Recognition of an exposed β-sheet on a metal ABC transporter ATPase by a nanobody

An exposed β-sheet poses two chemical problems at once. Its edge strands offer backbone hydrogen bonds only to a well-aligned partner, while its face mixes nonpolar side chains with polar ones that are costly to strip of water. The site studied here, on a metal ABC transporter ATPase from Burkholderiaceae, consisted mainly of such strands, with a helix alongside.

Target sequence: MGVGMQIAYLGFAGSAALEAEAGAQLVRLDRFRALISGCHLAIEALHTGNGRRAYDVRLDLITRGNELRPVQRCVGEDAKEAMCRAFTEAERALLALQNGQGKGTAATSPALEPGPHAHH

Starting nanobody (VHH): EVQLVESGGGLVQAGGSLRLSCAASGFTFSSYAMYWYRQAPGKQRVVVASINKGGKTAYSNSVKGRFTISRDNAKNTVYLQMNSLKPEDTAVYYCARVGSIGGPGSSHWGQGTQVTVSS

This is the structural model for those sequences.
Amino acid sequence: MGVGMQIAYLGFAGSAALEAEAGAQLVRLDRFRALISGCHLAIEALHTGNGRRAYDVRLDLITRGNELRPVQRCVGEDAKEAMCRAFTEAERALLALQNGQGKGTAATSPALEPGPHAHH
Amino acid sequence: EVQLVESGGGLVQAGGSLRLSCAASGFTFSSYAMYWYRQAPGKQRVVVASINKGGKTAYSNSVKGRFTISRDNAKNTVYLQMNSLKPEDTAVYYCARVGSIGGPGSSHWGQGTQVTVSS
Repeated sequence: MGVGMQIAYLGFAGSAALEAEAGAQLVRLDRFRALISGCHLAIEALHTGNGRRAYDVRLDLITRGNELRPVQRCVGEDAKEAMCRAFTEAERALLALQNGQGKGTAATSPALEPGPHAHH
Repeated sequence: EVQLVESGGGLVQAGGSLRLSCAASGFTFSSYAMYWYRQAPGKQRVVVASINKGGKTAYSNSVKGRFTISRDNAKNTVYLQMNSLKPEDTAVYYCARVGSIGGPGSSHWGQGTQVTVSS
């Protein structure tokens, strides 16, 4: 296993179905194992005030440099669907890391770049 | 029942230090990863530090180098040493128990302890 996951359920007990879905979603991150060693998935049950339950899904990536990098939280009444969206956001963040997010891009013309280690 | 009780928060000047403690009871403490979260006013609760069952730590970029998470399994306690505090560290700090895949499902949060850093 290249990428590990820890799961936190807040305000409810979770389920075997949610753990199975989390495991399936984790496969999407395996191709990024050079960047991350694991992730922390938190699923919080929210009270909506009209008896319906919503779920707040938060995902933090654990980089090889031991940094916790948060992914945009996802909220929805379907916990599996919100989880799927969170992992989609994680893939987008990891692709940006592969492309040198925050440090400039390899495709940028180097002769015109101001500053060699700052992007502008 | 599972209980997590944070303590050690307070008011401190920028540049100062605080040590937070989280006393755990009602579960096998050594079997769980432990996390510190914080929630600034009007903001989402975010993870700042983690420590797994084997003692391996991870930190958000905003606190790396300034904060140290540790655990004492004999005392069922997790700590957050916070050095070089900045006004942006002002938040309620929560400890959390995190279960492994296939283990007890629910995570638990403490009530939180307020940290206020004045400029």

Residues are numbered sequentially along each chain, not by an antibody scheme. At the start, the binder's CDR3 lay along target Met5 to Tyr9, its CDR2 paired with the backbone of target Asn66 and Leu68, and its CDR1 and framework covered target His40. Each mutant was made from, and compared with, the best binder so far, called the parent. All structures and effects were computed, and none was measured experimentally.

1. The double replacement G102R/S107Y altered CDR3, where the Gly102 backbone hydrogen-bonded to target Glu19, and Ser107 touched target Ala8 and Tyr9 and bonded to the latter's backbone. The mutant ranked worse than the parent. It could not be placed reliably on the target, so crowding by either larger side chain remained a conjecture.

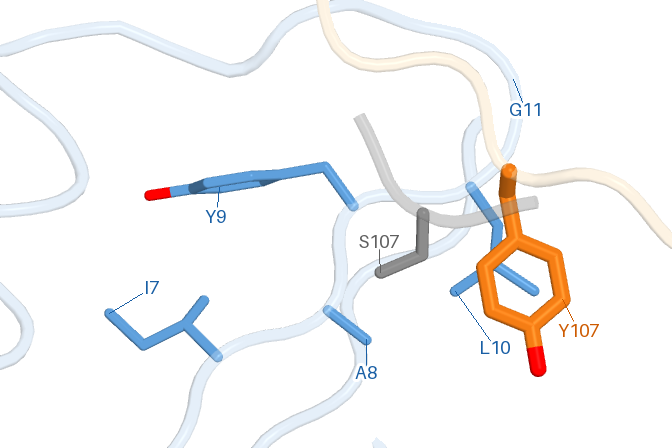
S107Y, with the mutant laid onto the parent's pose near target Ile7 to Gly11, showing the old side chain in gray, the new one in orange and target residues in blue. Dashes in these pictures mark polar contacts in a single prediction; a bond that most other predictions lack is treated as absent in the text.

2. In A58V/I101L, the original Ala58 had rested against target Asn66 and Leu68, and Ile101 against target Met5 and Ile7. Predicted binding was essentially unchanged, and the parent was kept. Val58 additionally reached target Ile62 and Glu67, while Leu101 paired with the Met5 backbone and traded Ile7 for the target helix at Glu19, Ala22 and Gly23. The wider contact apparently brought no net benefit.

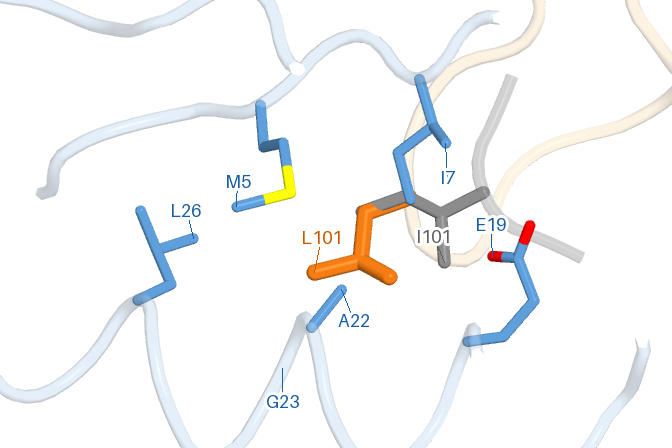
I101L among target Met5, Ile7, Glu19, Ala22 and Gly23.

3. G99K placed a side chain where glycine had only grazed target Gln6 and Ile7. Predicted affinity was far higher, and this mutant became the parent. Lys99 formed a salt bridge with target Glu19, lay against Ile7 and made a backbone hydrogen bond with it. Lysine probably suited the site because its methylene chain could cover the strand while its charged tip reached the helix.

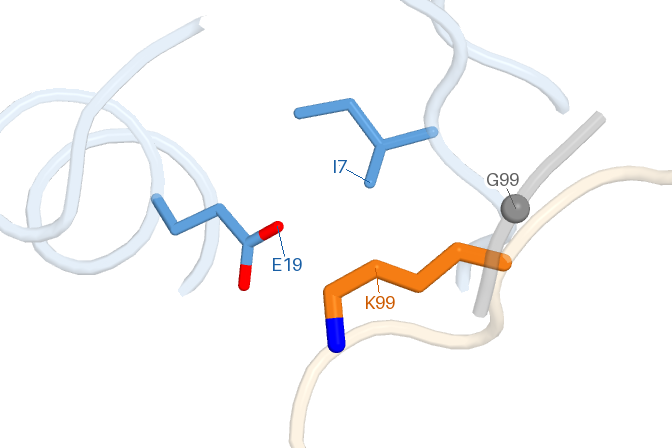
G99K with target Ile7 and Glu19.

4. V98F/I101F introduced two aromatic rings. Val98 had touched target Gln6 and Ile7; Ile101, in this parent, paired with the target Met5 backbone and touched Met5, Glu19 and Ala22. Predicted binding was greatly reduced. Phe98 added target Ala8 and Phe101 reached Ile7 and Gly23, but binder Tyr37 lost its hydrogen bond and packing with target His40. The bulk of either ring may have shifted the binder on the sheet.

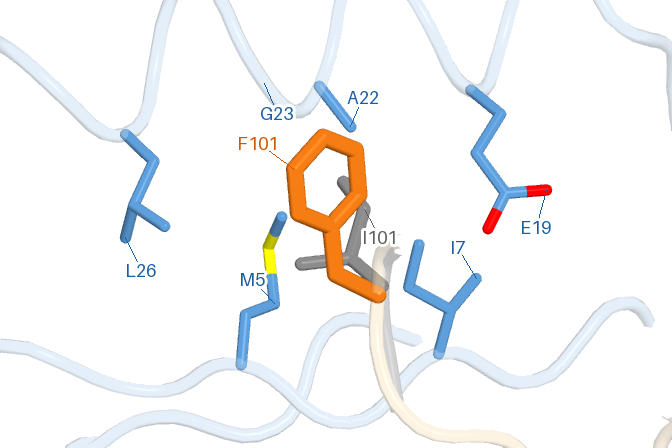
I101F beside target Met5, Ile7, Glu19 and Gly23.

5. K99Y exchanged the lysine that lay along target Ile7 and paired with Glu19 for a tyrosine. This replacement was expected to hurt badly. Modelling gave no dependable arrangement of the complex, although a neutral ring could not have preserved the salt bridge, a likely part of the cost.

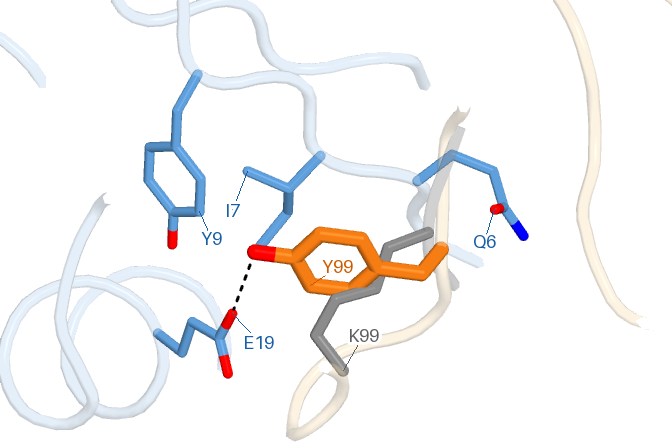
K99Y with target Gln6, Ile7, Tyr9 and Glu19.

6. A58F enlarged the CDR2 methyl group that sat against target Asn66 and Leu68. The mutant ranked far worse. Phe58 kept both neighbours and added target Ile62, and binder Gln44 gained a hydrogen bond to target Asp56. These contacts did not explain the loss, though a ring may have been hard to accommodate so near the paired backbones.

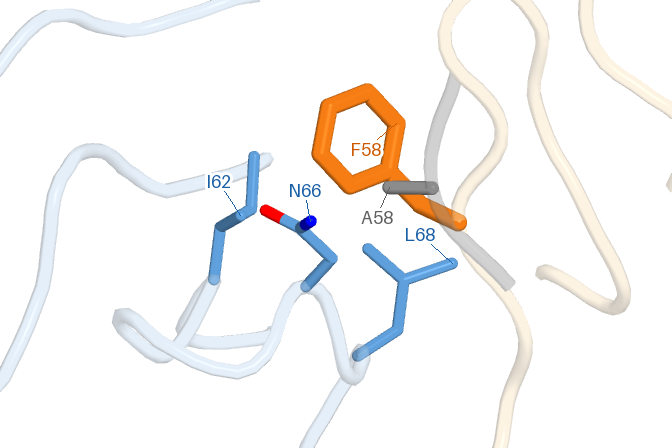
A58F beside target Ile62, Asn66 and Leu68.

7. S100N replaced a serine that made only glancing contact with target Met5 and Gln6. Predicted affinity stayed about level, and the parent was retained. Asn100 hydrogen-bonded to Gln6, but such a bond may have done little more than repay the bonds to water that it displaced.

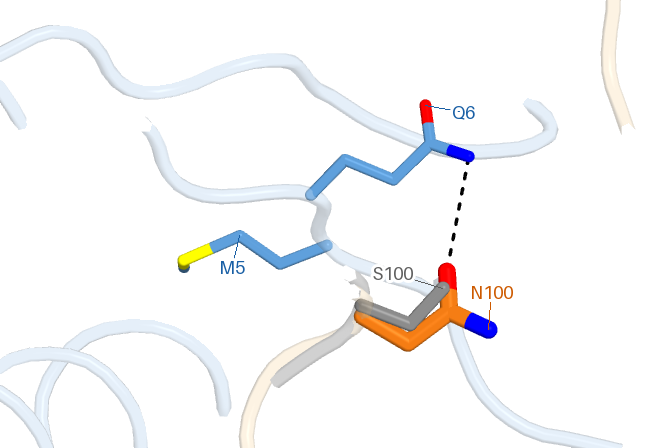
S100N next to target Met5 and Gln6.

8. V98F/S107M changed the valine lying on target Gln6 and Ile7 and the serine lying on target Ala8. Predicted binding was sharply reduced, and no trustworthy model of the complex emerged. Both mutants containing Phe98 had fared poorly, which suggested limited room over this strand, although neither tested that replacement alone.

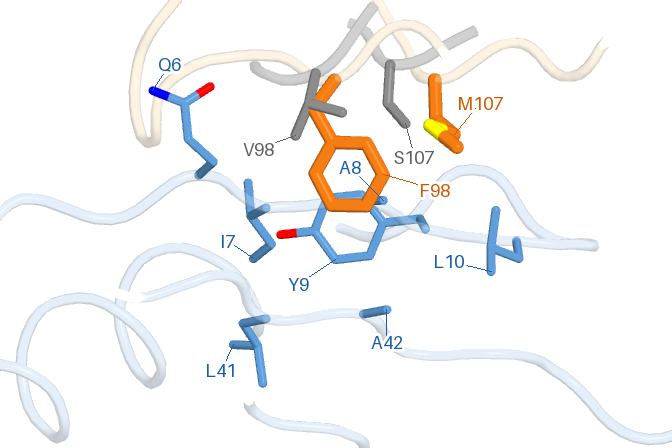
V98F/S107M near target Gln6 to Leu10, Leu41 and Ala42.

9. K99G/I101L removed the side chain that met target Ile7 and Glu19, and changed the branching of the one that met target Met5, Glu19 and Ala22. Predicted affinity was lower. Leu101 kept the isoleucine's partners and Gly99 still bonded to the Ile7 backbone, but the salt bridge was gone, as was a hydrogen bond from binder Tyr35 to target Gln6. The missing charge pair was a plausible cause, though not an isolated one.

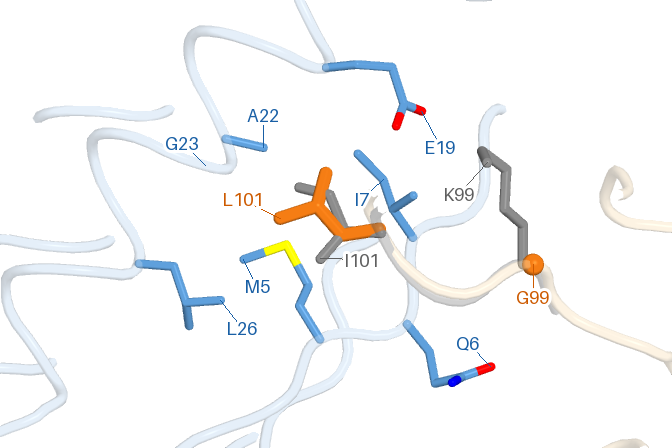
K99G/I101L with target Met5, Ile7, Glu19 and Ala22.

10. A58L/S107L put leucines in place of the alanine on target Asn66 and Leu68 and the serine on target Ala8. Together they were expected to hurt severely. The binding geometry was too uncertain to assign contacts, and either position might have lacked space for a leucine.

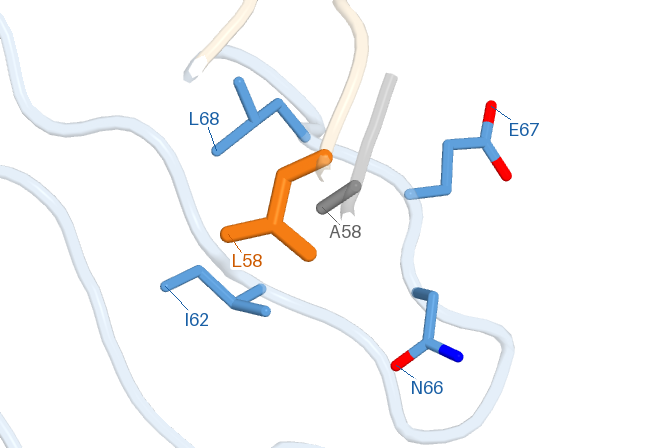
A58L near target Ile62, Asn66, Glu67 and Leu68.

11. Y35S/I101Q involved CDR1 and CDR3. Tyr35 had touched target His40 and hydrogen-bonded to Gln6, while Ile101 lay against target Met5, Glu19 and Ala22. The mutant ranked better and was carried forward as the parent. Ser35 scarcely reached His40; Gln101 kept the backbone bond to Met5 and contacted target Met5, Ile7 and Gly23; and binder Ser100 gained a hydrogen bond to Gln6. Less bulk over His40 or a better fit between strand and helix could have been responsible.

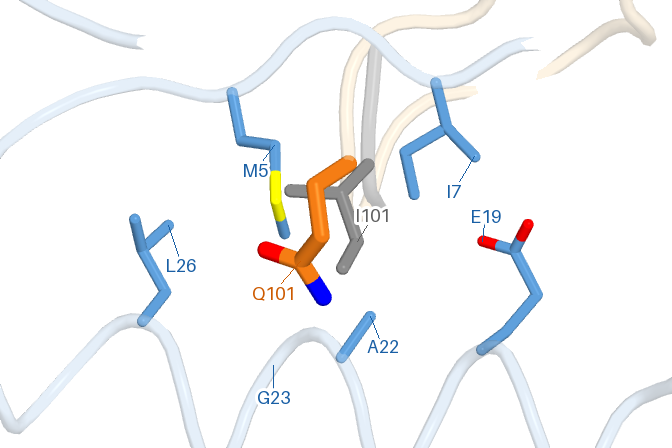
I101Q among target Met5, Ile7, Glu19, Ala22 and Gly23.

12. K99R conserved the charge of the lysine, which lay against target Glu19, formed a salt bridge with it and bonded to the Ile7 backbone. Predicted binding was reduced. Arg99 retained both polar interactions but leaned on Ile7 instead of Glu19, and binder Ser100 lost its bond to target Gln6. Charge alone seemed insufficient, and the broad guanidinium group may have fitted less well than lysine's compact tip.

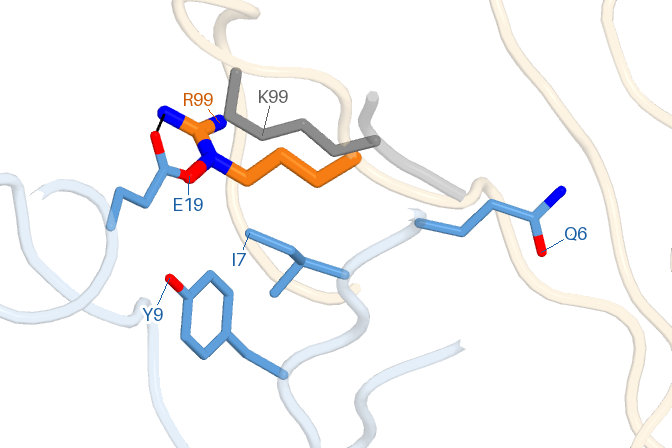
K99R with target Gln6, Ile7, Tyr9 and Glu19.

13. S35Y/K99L restored tyrosine where serine barely met target His40, and put leucine in place of the lysine paired with target Glu19. Predicted affinity was much lower. Tyr35 again covered target Gln6 and His40, whereas Leu99 kept only the backbone bond to target Ile7. Loss of the salt bridge probably contributed, but the tyrosine's share could not be separated.

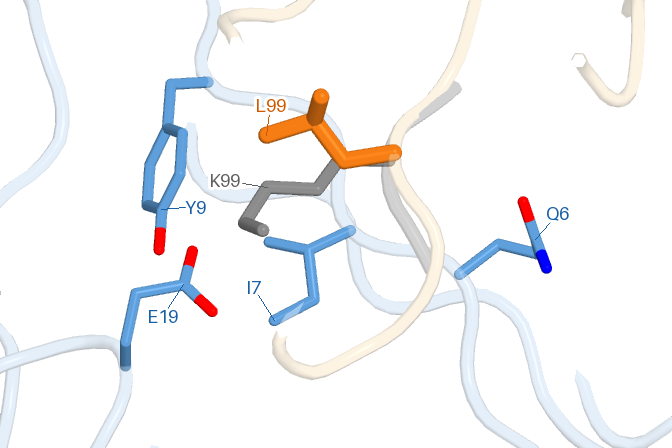
K99L with target Gln6, Ile7, Tyr9 and Glu19.

14. S35P/Y59R replaced the same serine near target His40, along with a CDR2 tyrosine whose backbone paired with target Asn66 and Leu68. Predicted binding was improved, making this the new parent. Pro35 rested on His40, and binder Ala33 met target Gln6. Arg59 preserved the pairing, lay against Asn66 and added a bond to its backbone, while binder Lys64 lost one to target Gly65. Closer packing at either site might have supplied the gain.

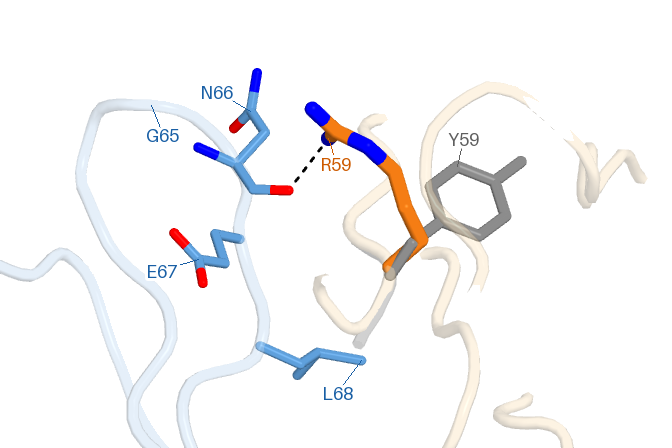
Y59R alongside target Gly65 to Leu68.

15. R59S shortened the arginine that lay against target Asn66 and bonded to its backbone. The ranking hardly moved, so the parent stood. Ser59 retained just the backbone pairing with target Asn66 and Leu68. The arginine's extra contacts therefore seemed dispensable, and the preceding gain may have owed more to Pro35 or to the removal of Tyr59.

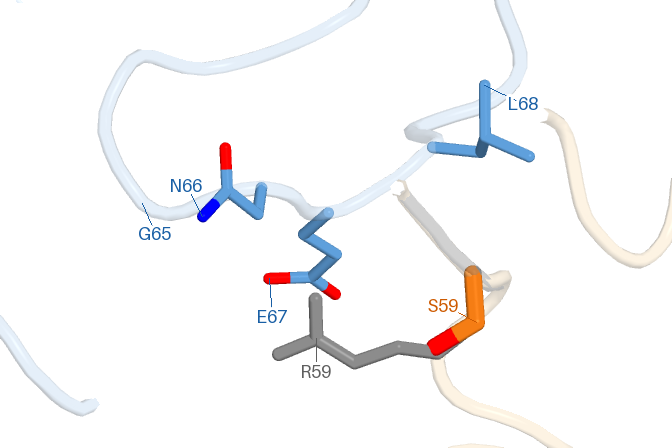
R59S alongside target Gly65 to Leu68.

16. V98I added one carbon to the valine on target Gln6 and Ile7. The replacement was expected to hurt. Ile98 reached target Ala8 and bonded through its backbone to Gln6, but binder Ala33 left Gln6, Ser50 lost its hydrogen bond to target His40, and Gln44 no longer packed against target Arg73. Even this modest enlargement appeared to disturb the seating of the binder.

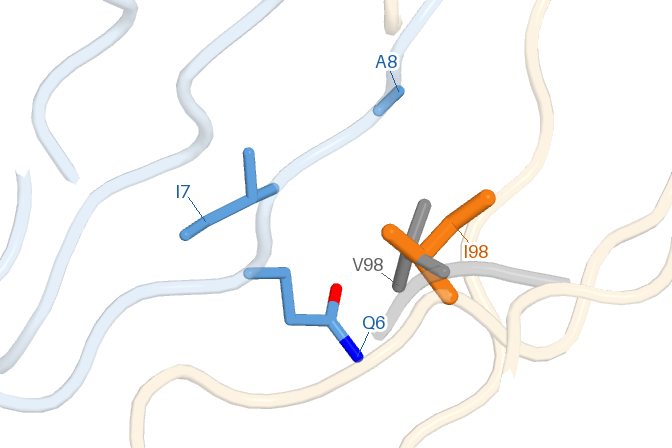
V98I over target Gln6, Ile7 and Ala8.

17. A58E brought a carboxylate to the position where alanine touched target Asn66 and Leu68. The mutant ranked worse. Glu58 hydrogen-bonded to target His40 and contacted Ile62 and Leu68, but His40 lost its packing with binder Pro35 and its bond to binder Ser50. The glutamate may have displaced these partners while paying to shed water beside nonpolar residues.

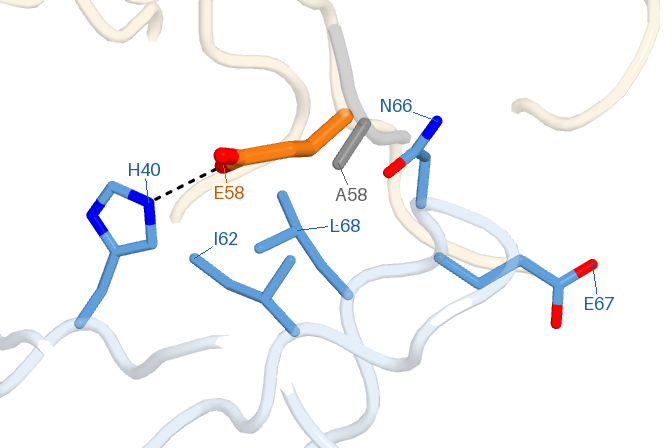
A58E among target His40, Ile62, Asn66 and Leu68.

The best design of the series was mutant 14, which carried Y35P/Y59R/G99K/I101Q relative to the start. It ranked far better than the starting nanobody, and its interface was predicted with confidence.

Final sequence: EVQLVESGGGLVQAGGSLRLSCAASGFTFSSYAMPWYRQAPGKQRVVVASINKGGKTARSNSVKGRFTISRDNAKNTVYLQMNSLKPEDTAVYYCARVKSQGGPGSSHWGQGTQVTVSS

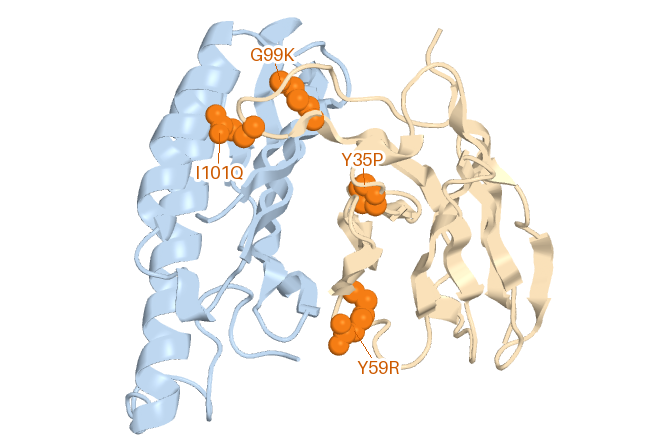
The whole final complex, with the target in pale blue, the binder in pale orange and the side chains that differ from the start as orange spheres.

The predictions favored a binder that paired its backbone with two separate target strands, through binder positions 99 and 101 at target Ile7 and Met5, and through position 59 at target Asn66 and Leu68. The clearest side-chain preference was lysine at 99, forming a salt bridge with target Glu19; every alternative tried there, even arginine, came with a lower rank. Position 59 accepted arginine or serine about equally. Compact Pro35 over target His40, and Gln101 between strand and helix, belonged to the favored combination, although neither was tested alone. Around these, binder Ser50 bonded to target His40, Gln44 to target Asp56 and Arg73, and Trp109 covered target Ala8 and Leu10.

The predictions also favored small side chains where the binder lay close to the sheet: alanine at 58 (valine was tolerated in one double mutant), valine at 98 and, on the weaker evidence of double mutants, serine at 107. They argued against a ring or a carboxylate at 58, against added bulk at 98 or 107, and against gaining a local contact at the expense of those already made around target His40.